The target is eukaryotic translation initiation factor 5A from Mollusca.

Target sequence: MADIDHEETFEGADSGASQTYPQQCSALRKNGYVVLKNRPCKIVEMSTSKTGKHGHAKVHLVGIDLFNNKKYEDICPSTHNMNVPNVKRTDYQLVNISEGYLSLMDDSGDVRDDLKLPDTDIGKEMQERFENDEQILVTVMKAMDEEMPIGVKNSKE

Starting minibinder sequence: GEEEEEEAFLRFIAENPDKLREFFEELPDEEFEDWFDFFFEKYREQGEEEILELLREIRAARAQ

Backbone model:
Amino acid sequence: MADIDHEETFEGADSGASQTYPQQCSALRKNGYVVLKNRPCKIVEMSTSKTGKHGHAKVHLVGIDLFNNKKYEDICPSTHNMNVPNVKRTDYQLVNISEGYLSLMDDSGDVRDDLKLPDTDIGKEMQERFENDEQILVTVMKAMDEEMPIGVKNSKE
Amino acid sequence: GEEEEEEAFLRFIAENPDKLREFFEELPDEEFEDWFDFFFEKYREQGEEEILELLREIRAARAQ
Repeated sequence: MADIDHEETFEGADSGASQTYPQQCSALRKNGYVVLKNRPCKIVEMSTSKTGKHGHAKVHLVGIDLFNNKKYEDICPSTHNMNVPNVKRTDYQLVNISEGYLSLMDDSGDVRDDLKLPDTDIGKEMQERFENDEQILVTVMKAMDEEMPIGVKNSKE
Repeated sequence: GEEEEEEAFLRFIAENPDKLREFFEELPDEEFEDWFDFFFEKYREQGEEEILELLREIRAARAQ
């Protein structure tokens, strides 16, 4: 029984359960991250201003969705909690492209093949450089159960 | 300026009435009253009767 009575109780859940963490609006910073409308966003603009005679503050946020580039805006009391997504970028070696899917190898040598070749200029670059026998790394961004290849770079620089 | 920022803030709230309820959640009494007075005064000046009624509802619900 993993019940911890004096602090917090997390029964059996682990590694994947904490996709976000709470933080006060006042602690958010430009170029950081925040969840807006249940979407992981990068904060591109923010400002804090005080209202009234007692100096209570509000925070104005503008965020851009990490995956679909949609713009979101919010204004909250500085003392409110917002969720912050854990954003991870992992570089993988591109080892194959087959039937529209990428085969990506991590540092441990494990291969995943569940990500599609993007139908974008970046995807065209991946295909061309792979066909030319170049050793390239694909950068995959992950947040809130979404993953997307976002970049390509040389494997040895 | 400050007037342009305040006007944009009031417009944002007016266009997103669910945000007004969220804005007041879990505020300490002093902060609640300060924000309430601010919004009520500003929206009364603008004649925003629907928002004023929502503000009254929020205050009434808190008193229960």

The structures and binding effects described here may be plausible, but all are predictions, not measurements.

## W35 in helix 3

What happens when the binder changes from W to F at position 35? The replacement is expected to enhance affinity, and this design becomes the parent sequence.

W35 rests against the target's T51, H56 and K58. The smaller F keeps these partners and adds A57 and P77, which suggests that a single ring settles better here. Elsewhere, the binder's I13 and K19 gain contact with target I75, and its F9 with target H60, while a hydrogen bond to target S49 is lost.

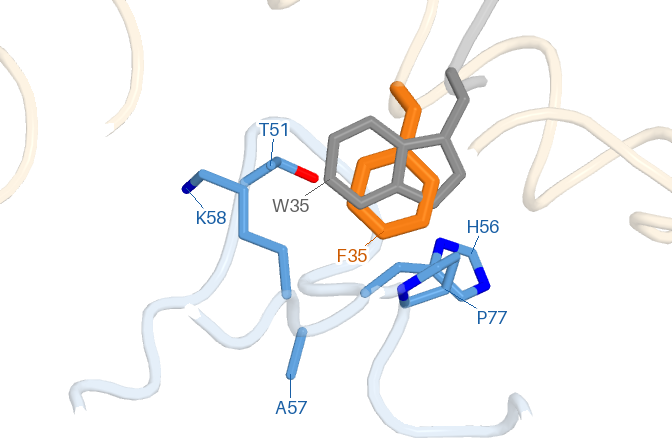
W to F at position 35, with the old side chain in gray, the new one in orange, and target T51, H56, A57, K58 and P77 in blue. Throughout, dashed lines are the polar contacts of just the one model drawn; the text counts only contacts that most of the models share.

## K19 in helix 2

How does K to H at position 19 fare? It underperforms in silico, so the parent sequence keeps K.

K19 forms a salt bridge with target D74 and also touches I75. Histidine hydrogen-bonds to D74, but gives up both the salt bridge and the I75 contact. Being shorter and mostly uncharged at neutral pH, it is probably a poorer partner for the acid.

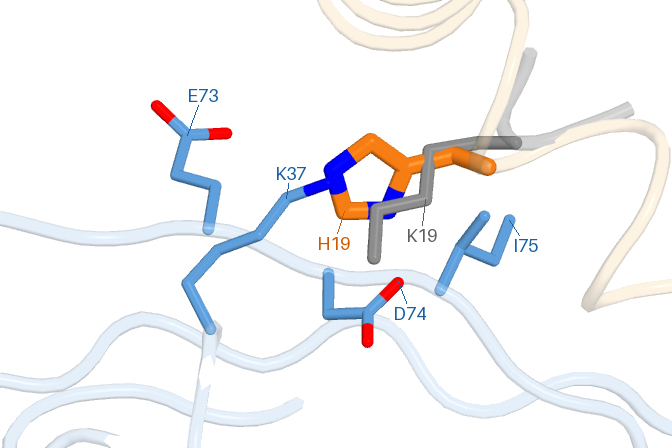
K to H at position 19, near target K37, E73, D74 and I75.

## Leucine at 35

What about going smaller again, with F to L at position 35? This is expected to reduce affinity, and F stays.

Leucine still meets target T51 and H56, but no longer reaches A57, K58 or P77. Shrinking the side chain is apparently no benefit in itself: F covers more of this patch than either W or L.

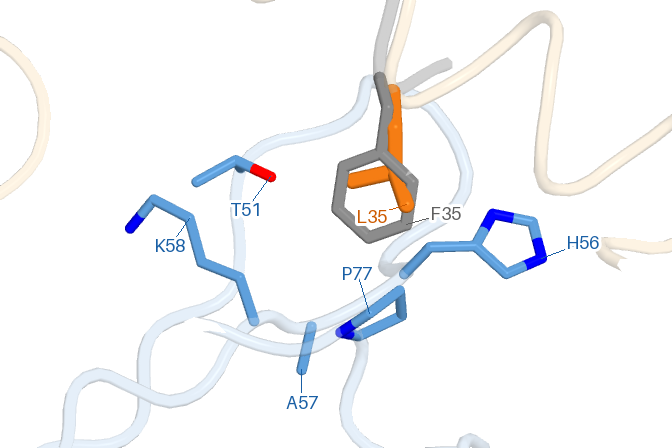
F to L at position 35, beside target T51, H56, A57, K58 and P77.

## Histidine at 19, threonine at 30

What comes of pairing K to H at position 19 with E to T at position 30? The design underperforms badly in silico, and neither replacement is kept.

H19 again trades the salt bridge with target D74 for a hydrogen bond. In helix 3, E30 lies against target H54 and H56 and hydrogen-bonds to H54, whereas the shorter T only grazes them. The result is worse than for H19 alone, suggesting an added cost from T30, at least in this pairing.

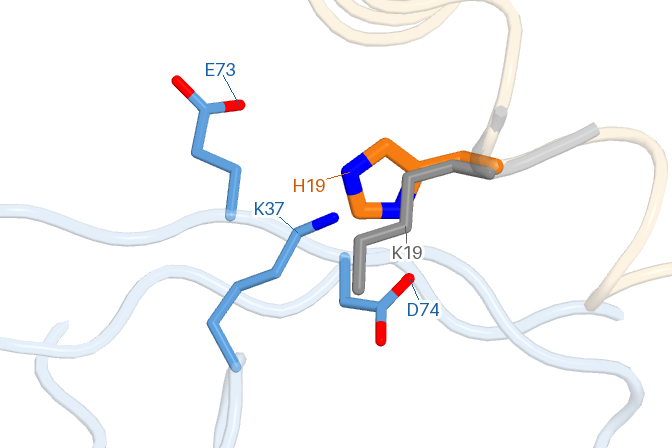
K to H at position 19, with the old binder overlaid on the new pose near target K37, E73 and D74.

## F38 in helix 3

Can an acid stand in for a ring, with F to D at position 38? In silico, this design outperforms the parent sequence and takes its place.

F38 touches target T51 and K58, while D keeps only T51. Other binder residues step in: E6 forms a salt bridge with target K58, F39 settles against that same lysine, and D34 meets target T51. The gain may come from this rearrangement, and from placing an acid near a polar, positively charged patch.

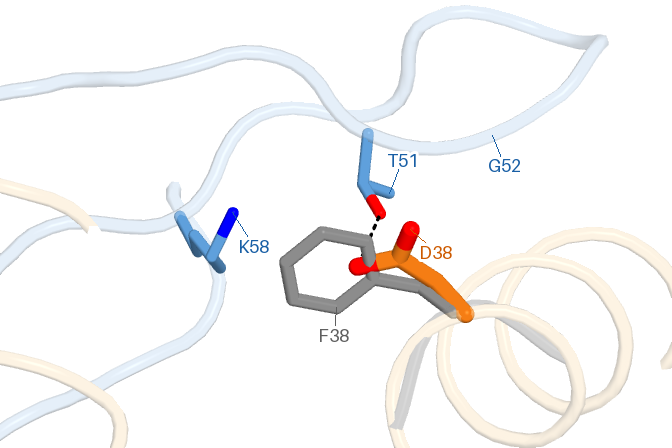
F to D at position 38, alongside target T51, G52 and K58.

## Arginine at 19, serine at 30

How do K to R at position 19 and E to S at position 30 work together? They are expected to reduce affinity sharply, so both are dropped.

R19 preserves the salt bridge with target D74 and swaps packing against I75 for a hydrogen bond to its backbone. S30 scarcely reaches target H56, which E30 contacts. Hydrogen bonds around target T79 and H80 also shift or disappear. This design alone cannot show which replacement is responsible.

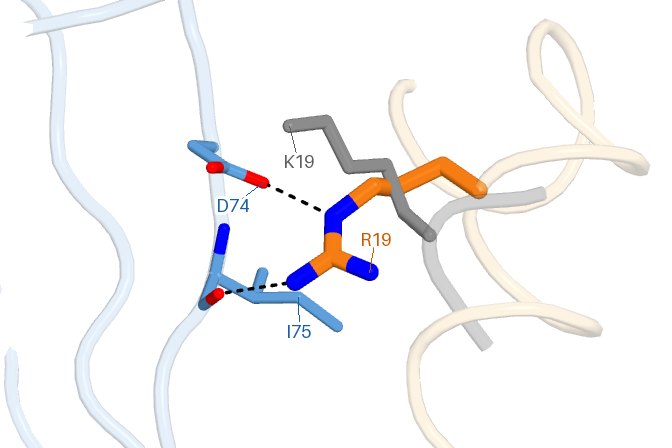
K to R at position 19, next to target D74 and I75.

## E31 in helix 3

What does E to Y at position 31 do? It underperforms by a wide margin in silico and is set aside.

E31 leans on target H56 and hydrogen-bonds to T79. Tyrosine finds no lasting contact, and the hydrogen bond from the binder's E25 backbone to target H80 also goes. The bulky ring seems unable to take over glutamate's polar role.

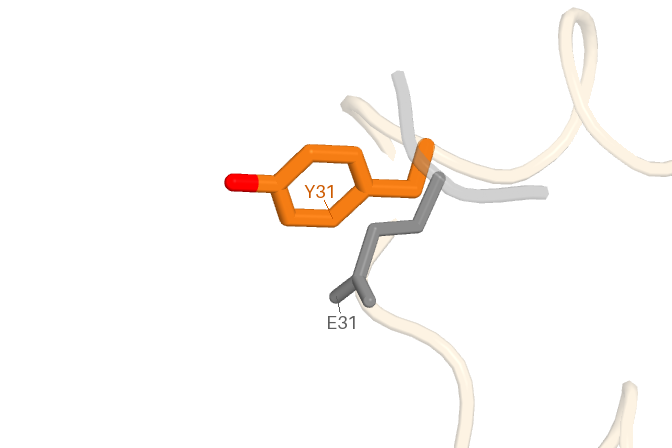
E to Y at position 31, with the old binder overlaid on the new pose and no target residue close enough to draw.

## Arginine at 19 alone

And K to R at position 19 by itself? Predicted affinity is about the same, so K remains.

Arginine loses lysine's packing against target D74 and I75 but keeps the D74 salt bridge. Set beside the histidine result, this suggests that positive charge is what counts. It also points to S30, alone or combined with R19, as the trouble in the earlier pair.

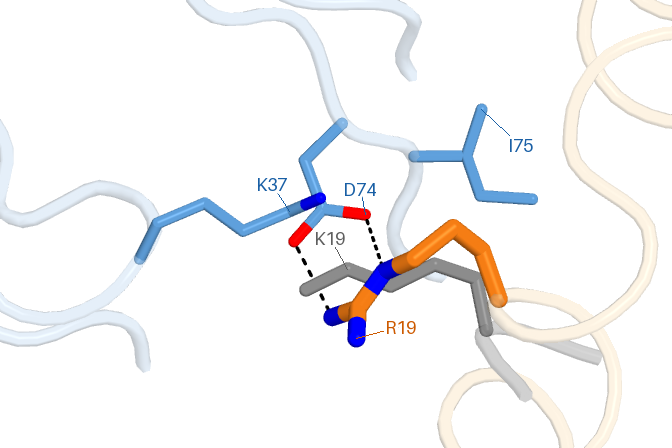
K to R at position 19, with target K37, D74 and I75.

## Tyrosine at 30

How does a larger side chain do, with E to Y at position 30? A large reduction in affinity is expected, and the parent sequence stands.

E30 sits against target H56, but with tyrosine the binder cannot be placed reliably, so there are no new contacts to interpret. Every design so far that removes this glutamate has fared much worse.

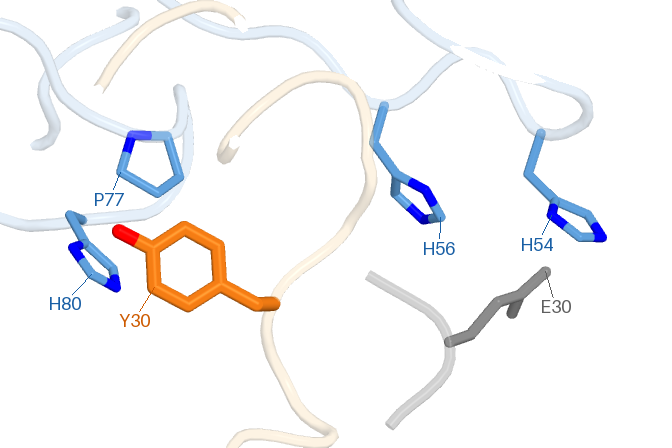
E to Y at position 30, with the variant overlaid on the earlier pose near target H54, H56, P77 and H80.

## E6 in helix 1

What follows from E to I at position 6? The design performs on a par with the parent sequence in silico and is not adopted.

E6 forms a salt bridge with target K58, whereas isoleucine only brushes target S49. This particular charge pair appears dispensable, a reminder that a salt bridge in a model need not contribute much.

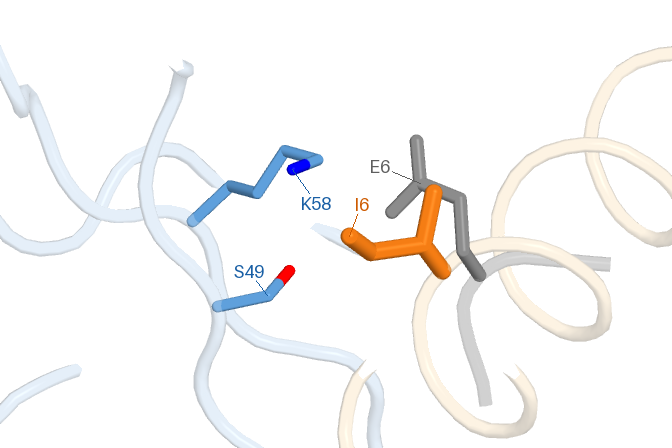
E to I at position 6, near target S49 and K58.

## Tyrosine at 35

What does adding a hydroxyl do, with F to Y at position 35? It is expected to reduce affinity greatly, so F is retained.

Tyrosine keeps target H56, K58 and P77 and hydrogen-bonds to the A57 backbone, but loses the packing against T51 and A57. The binder's E30 also leaves target H56. Accommodating the hydroxyl may shift the ring and its neighbors, at a cost the new bond cannot repay.

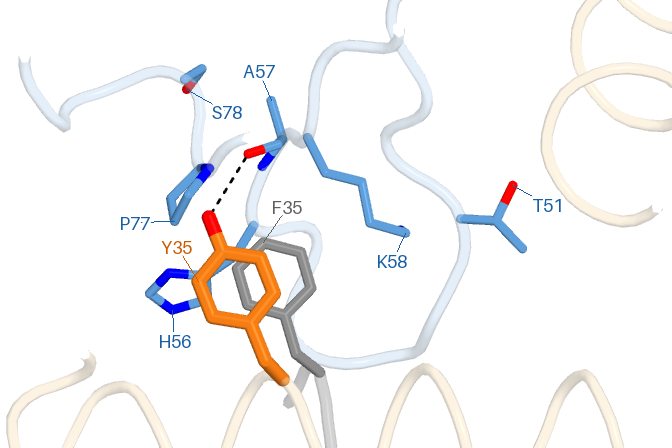
F to Y at position 35, among target T51, H56, A57, K58, P77 and S78.

## D34 in helix 3

How does D to T at position 34 compare? In silico it heavily underperforms the parent sequence, which keeps D.

D34 nestles against target T51, H54 and H56, hydrogen-bonding to H56 and the H54 backbone. Threonine retains only the contact with H54 and the bond to H56. A lone hydroxyl on a branched side chain probably cannot reproduce the network that a carboxylate makes.

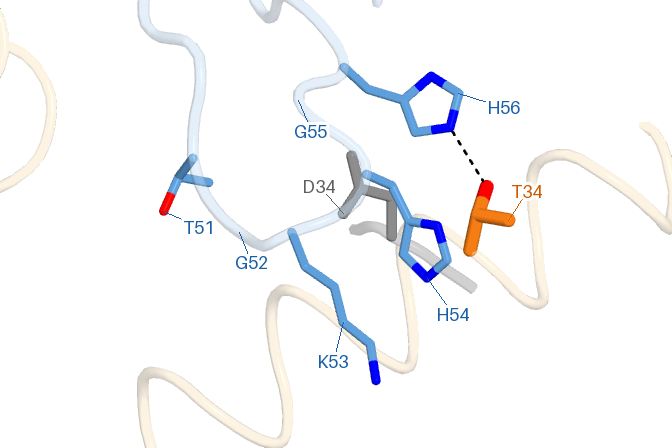
D to T at position 34, beside the target stretch from T51 to H56.

## A8 in helix 1

Does A to L at position 8 make a difference? Little change in affinity is expected, and A stays.

Alanine only just reaches target H60, and leucine makes no consistent contact at all. The extra hydrophobic bulk seems to find nothing on the target to cover.

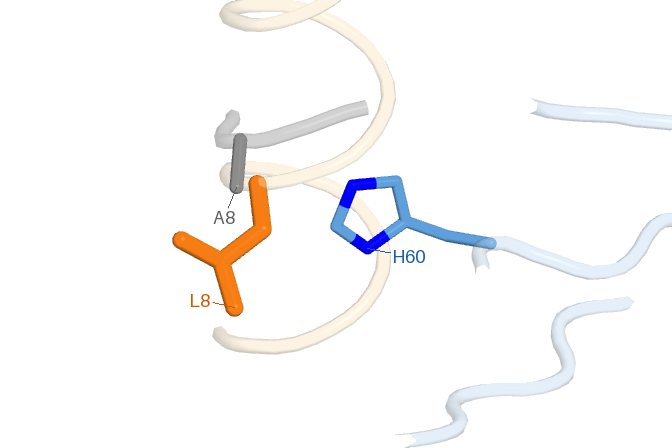
A to L at position 8, near target H60.

## F12 in helix 1

What is the effect of F to W at position 12? The design underperforms markedly in silico and is discarded.

F12 lies along target E73, D74 and I75. Tryptophan keeps these, reaches H60 and hydrogen-bonds to E73. However, the binder's E6 and F23 lose target K58, and its E25 loses target H80. The larger ring may nudge the whole binder out of place, so that richer local contacts come with a poorer overall fit.

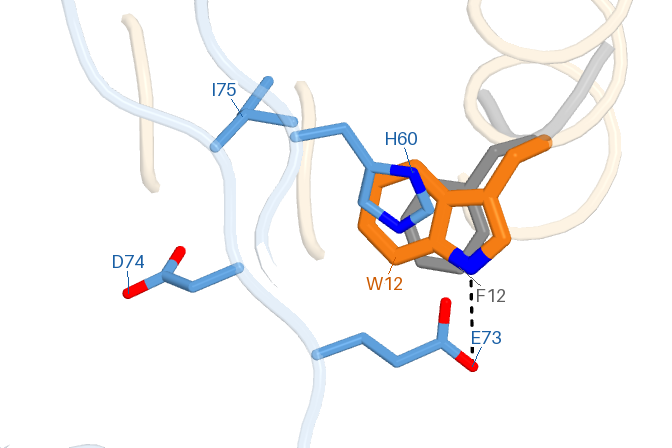
F to W at position 12, with the old binder overlaid on the new pose near target H60, E73, D74 and I75.

## Methionine at 9, arginine at 46

What happens with F to M at position 9 plus Q to R at position 46? Together they are expected to enhance affinity, and both enter the parent sequence.

In helix 1, M9 touches target K58, H60 and I75, just as F does. Position 46, in helix 3, has no stable target contact before or after. The differences lie elsewhere: binder F12 reaches target H60, and binder D38 takes over from E6 in the salt bridge with target K58, while hydrogen bonds to target T79 and H80 are lost. Flexible methionine may permit this adjustment, but neither replacement can be credited separately.

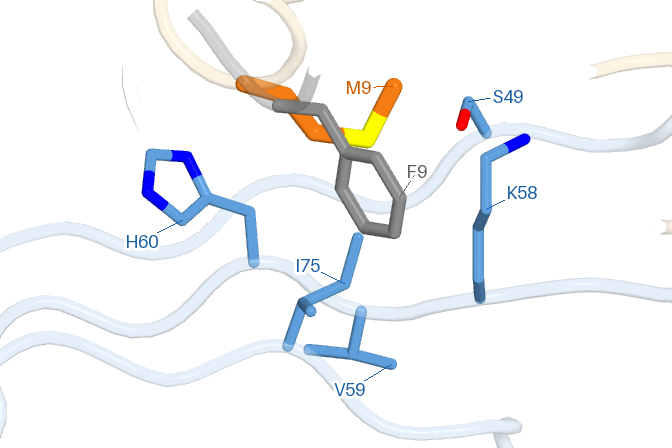
F to M at position 9, with target S49, K58, V59, H60 and I75.

## E50 in helix 4

Does shortening an acid matter, with E to D at position 50? The two designs are roughly level in silico, so E is kept.

Neither side chain holds a contact with the target, and the charge is unchanged, which fits the neutral result.

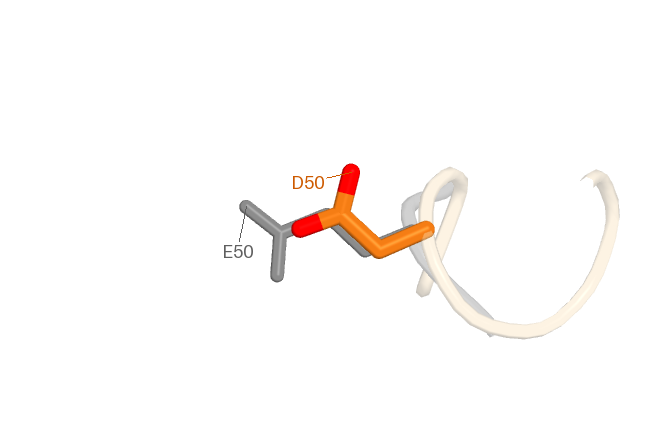
E to D at position 50, with no target residue near enough to show.

## Leucine at 38

Where does D to L at position 38 lead? It is expected to reduce affinity substantially and is not carried forward.

In the current parent sequence, D38 touches target T51, hydrogen-bonds to the G52 backbone and forms a salt bridge with K58. Leucine rests against T51 and K58 but can make neither polar interaction. With both F and L trailing D, this site appears to prefer a small acid to a hydrophobic group.

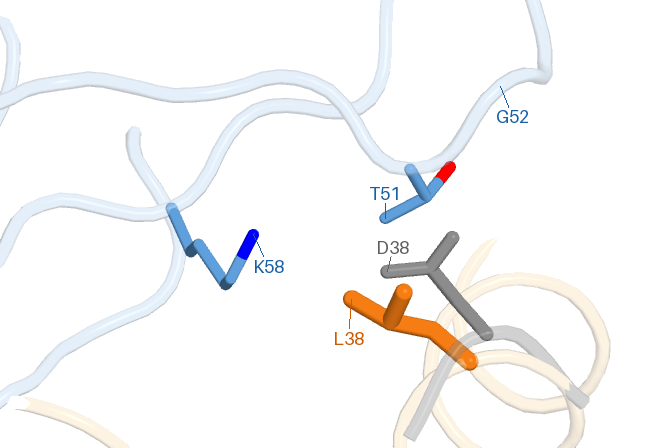
D to L at position 38, next to target T51, G52 and K58.

## I13 in helix 1

What about I to V at position 13? Expected affinity hardly moves, and the parent sequence keeps I.

Both side chains sit against target I75, so the extra carbon of isoleucine seems unnecessary for that contact.

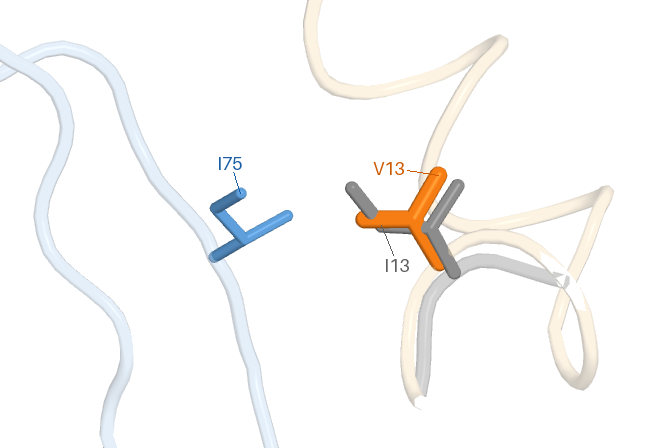
I to V at position 13, beside target I75.

## R62 in helix 4

How does R to H at position 62 turn out? It underperforms severely in silico, so R stays.

R62 has no persistent contact with the target, and the histidine design yields no trustworthy bound arrangement. The contacts do not explain this result.

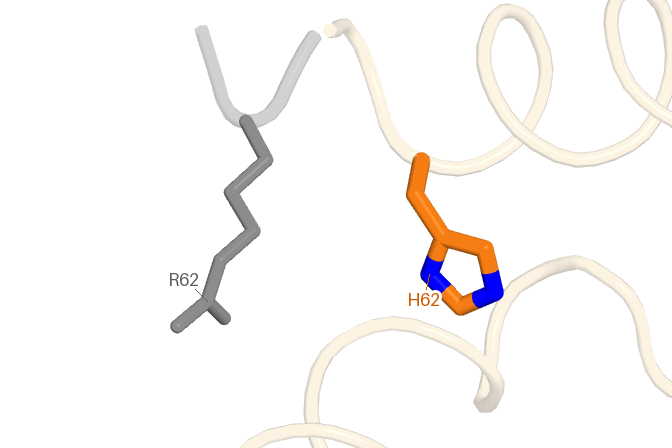
R to H at position 62, with the variant overlaid on the earlier pose and no target residue close enough to draw.

## What the predictions favor

The best design overall is: GEEEEEEAMLRFIAENPDKLREFFEELPDEEFEDFFDDFFEKYRERGEEEILELLREIRAARAQ

It carries F to M at position 9, W to F at position 35, F to D at position 38 and Q to R at position 46. In silico, it far outperforms the starting sequence, and its interface is modelled with confidence.

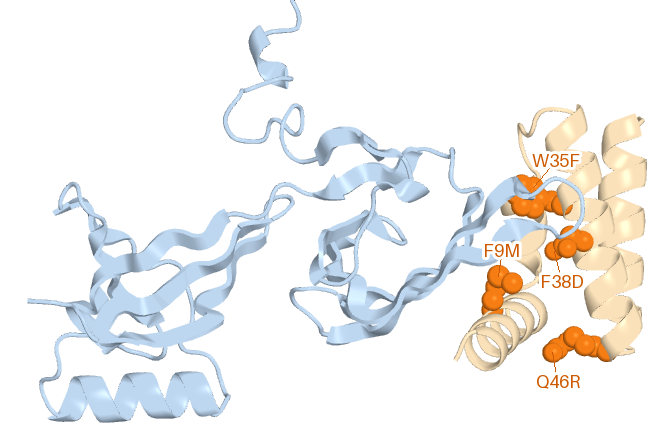
The whole final complex, with the target in pale blue, the binder in pale orange and the side chains that differ from the start as orange spheres.

The predictions favor well-fitted hydrophobic side chains along the target's strands. The binder's M9, F12, I13 and F23 gather around target I75, and its F35 covers target T51, H56, A57, K58 and P77. Position 35 prefers F to W, L or Y, position 12 prefers F to W, and position 13 accepts I or V.

Around this core, the models favor a positive K or R at binder position 19, facing target D74. They also favor acids along helix 3: E30 and E31 against target H56, D34 bonding to target T51, H54 and H56, and D38 engaging target G52 and K58. The changes to avoid are histidine at 19, swapping these acids for the neutral side chains tried, and enlarging the rings at 12 and 35, even when that adds a hydrogen bond. Binder positions 6, 8 and 50 tolerate the replacements tested, while R62 is best kept despite having no visible role at the interface.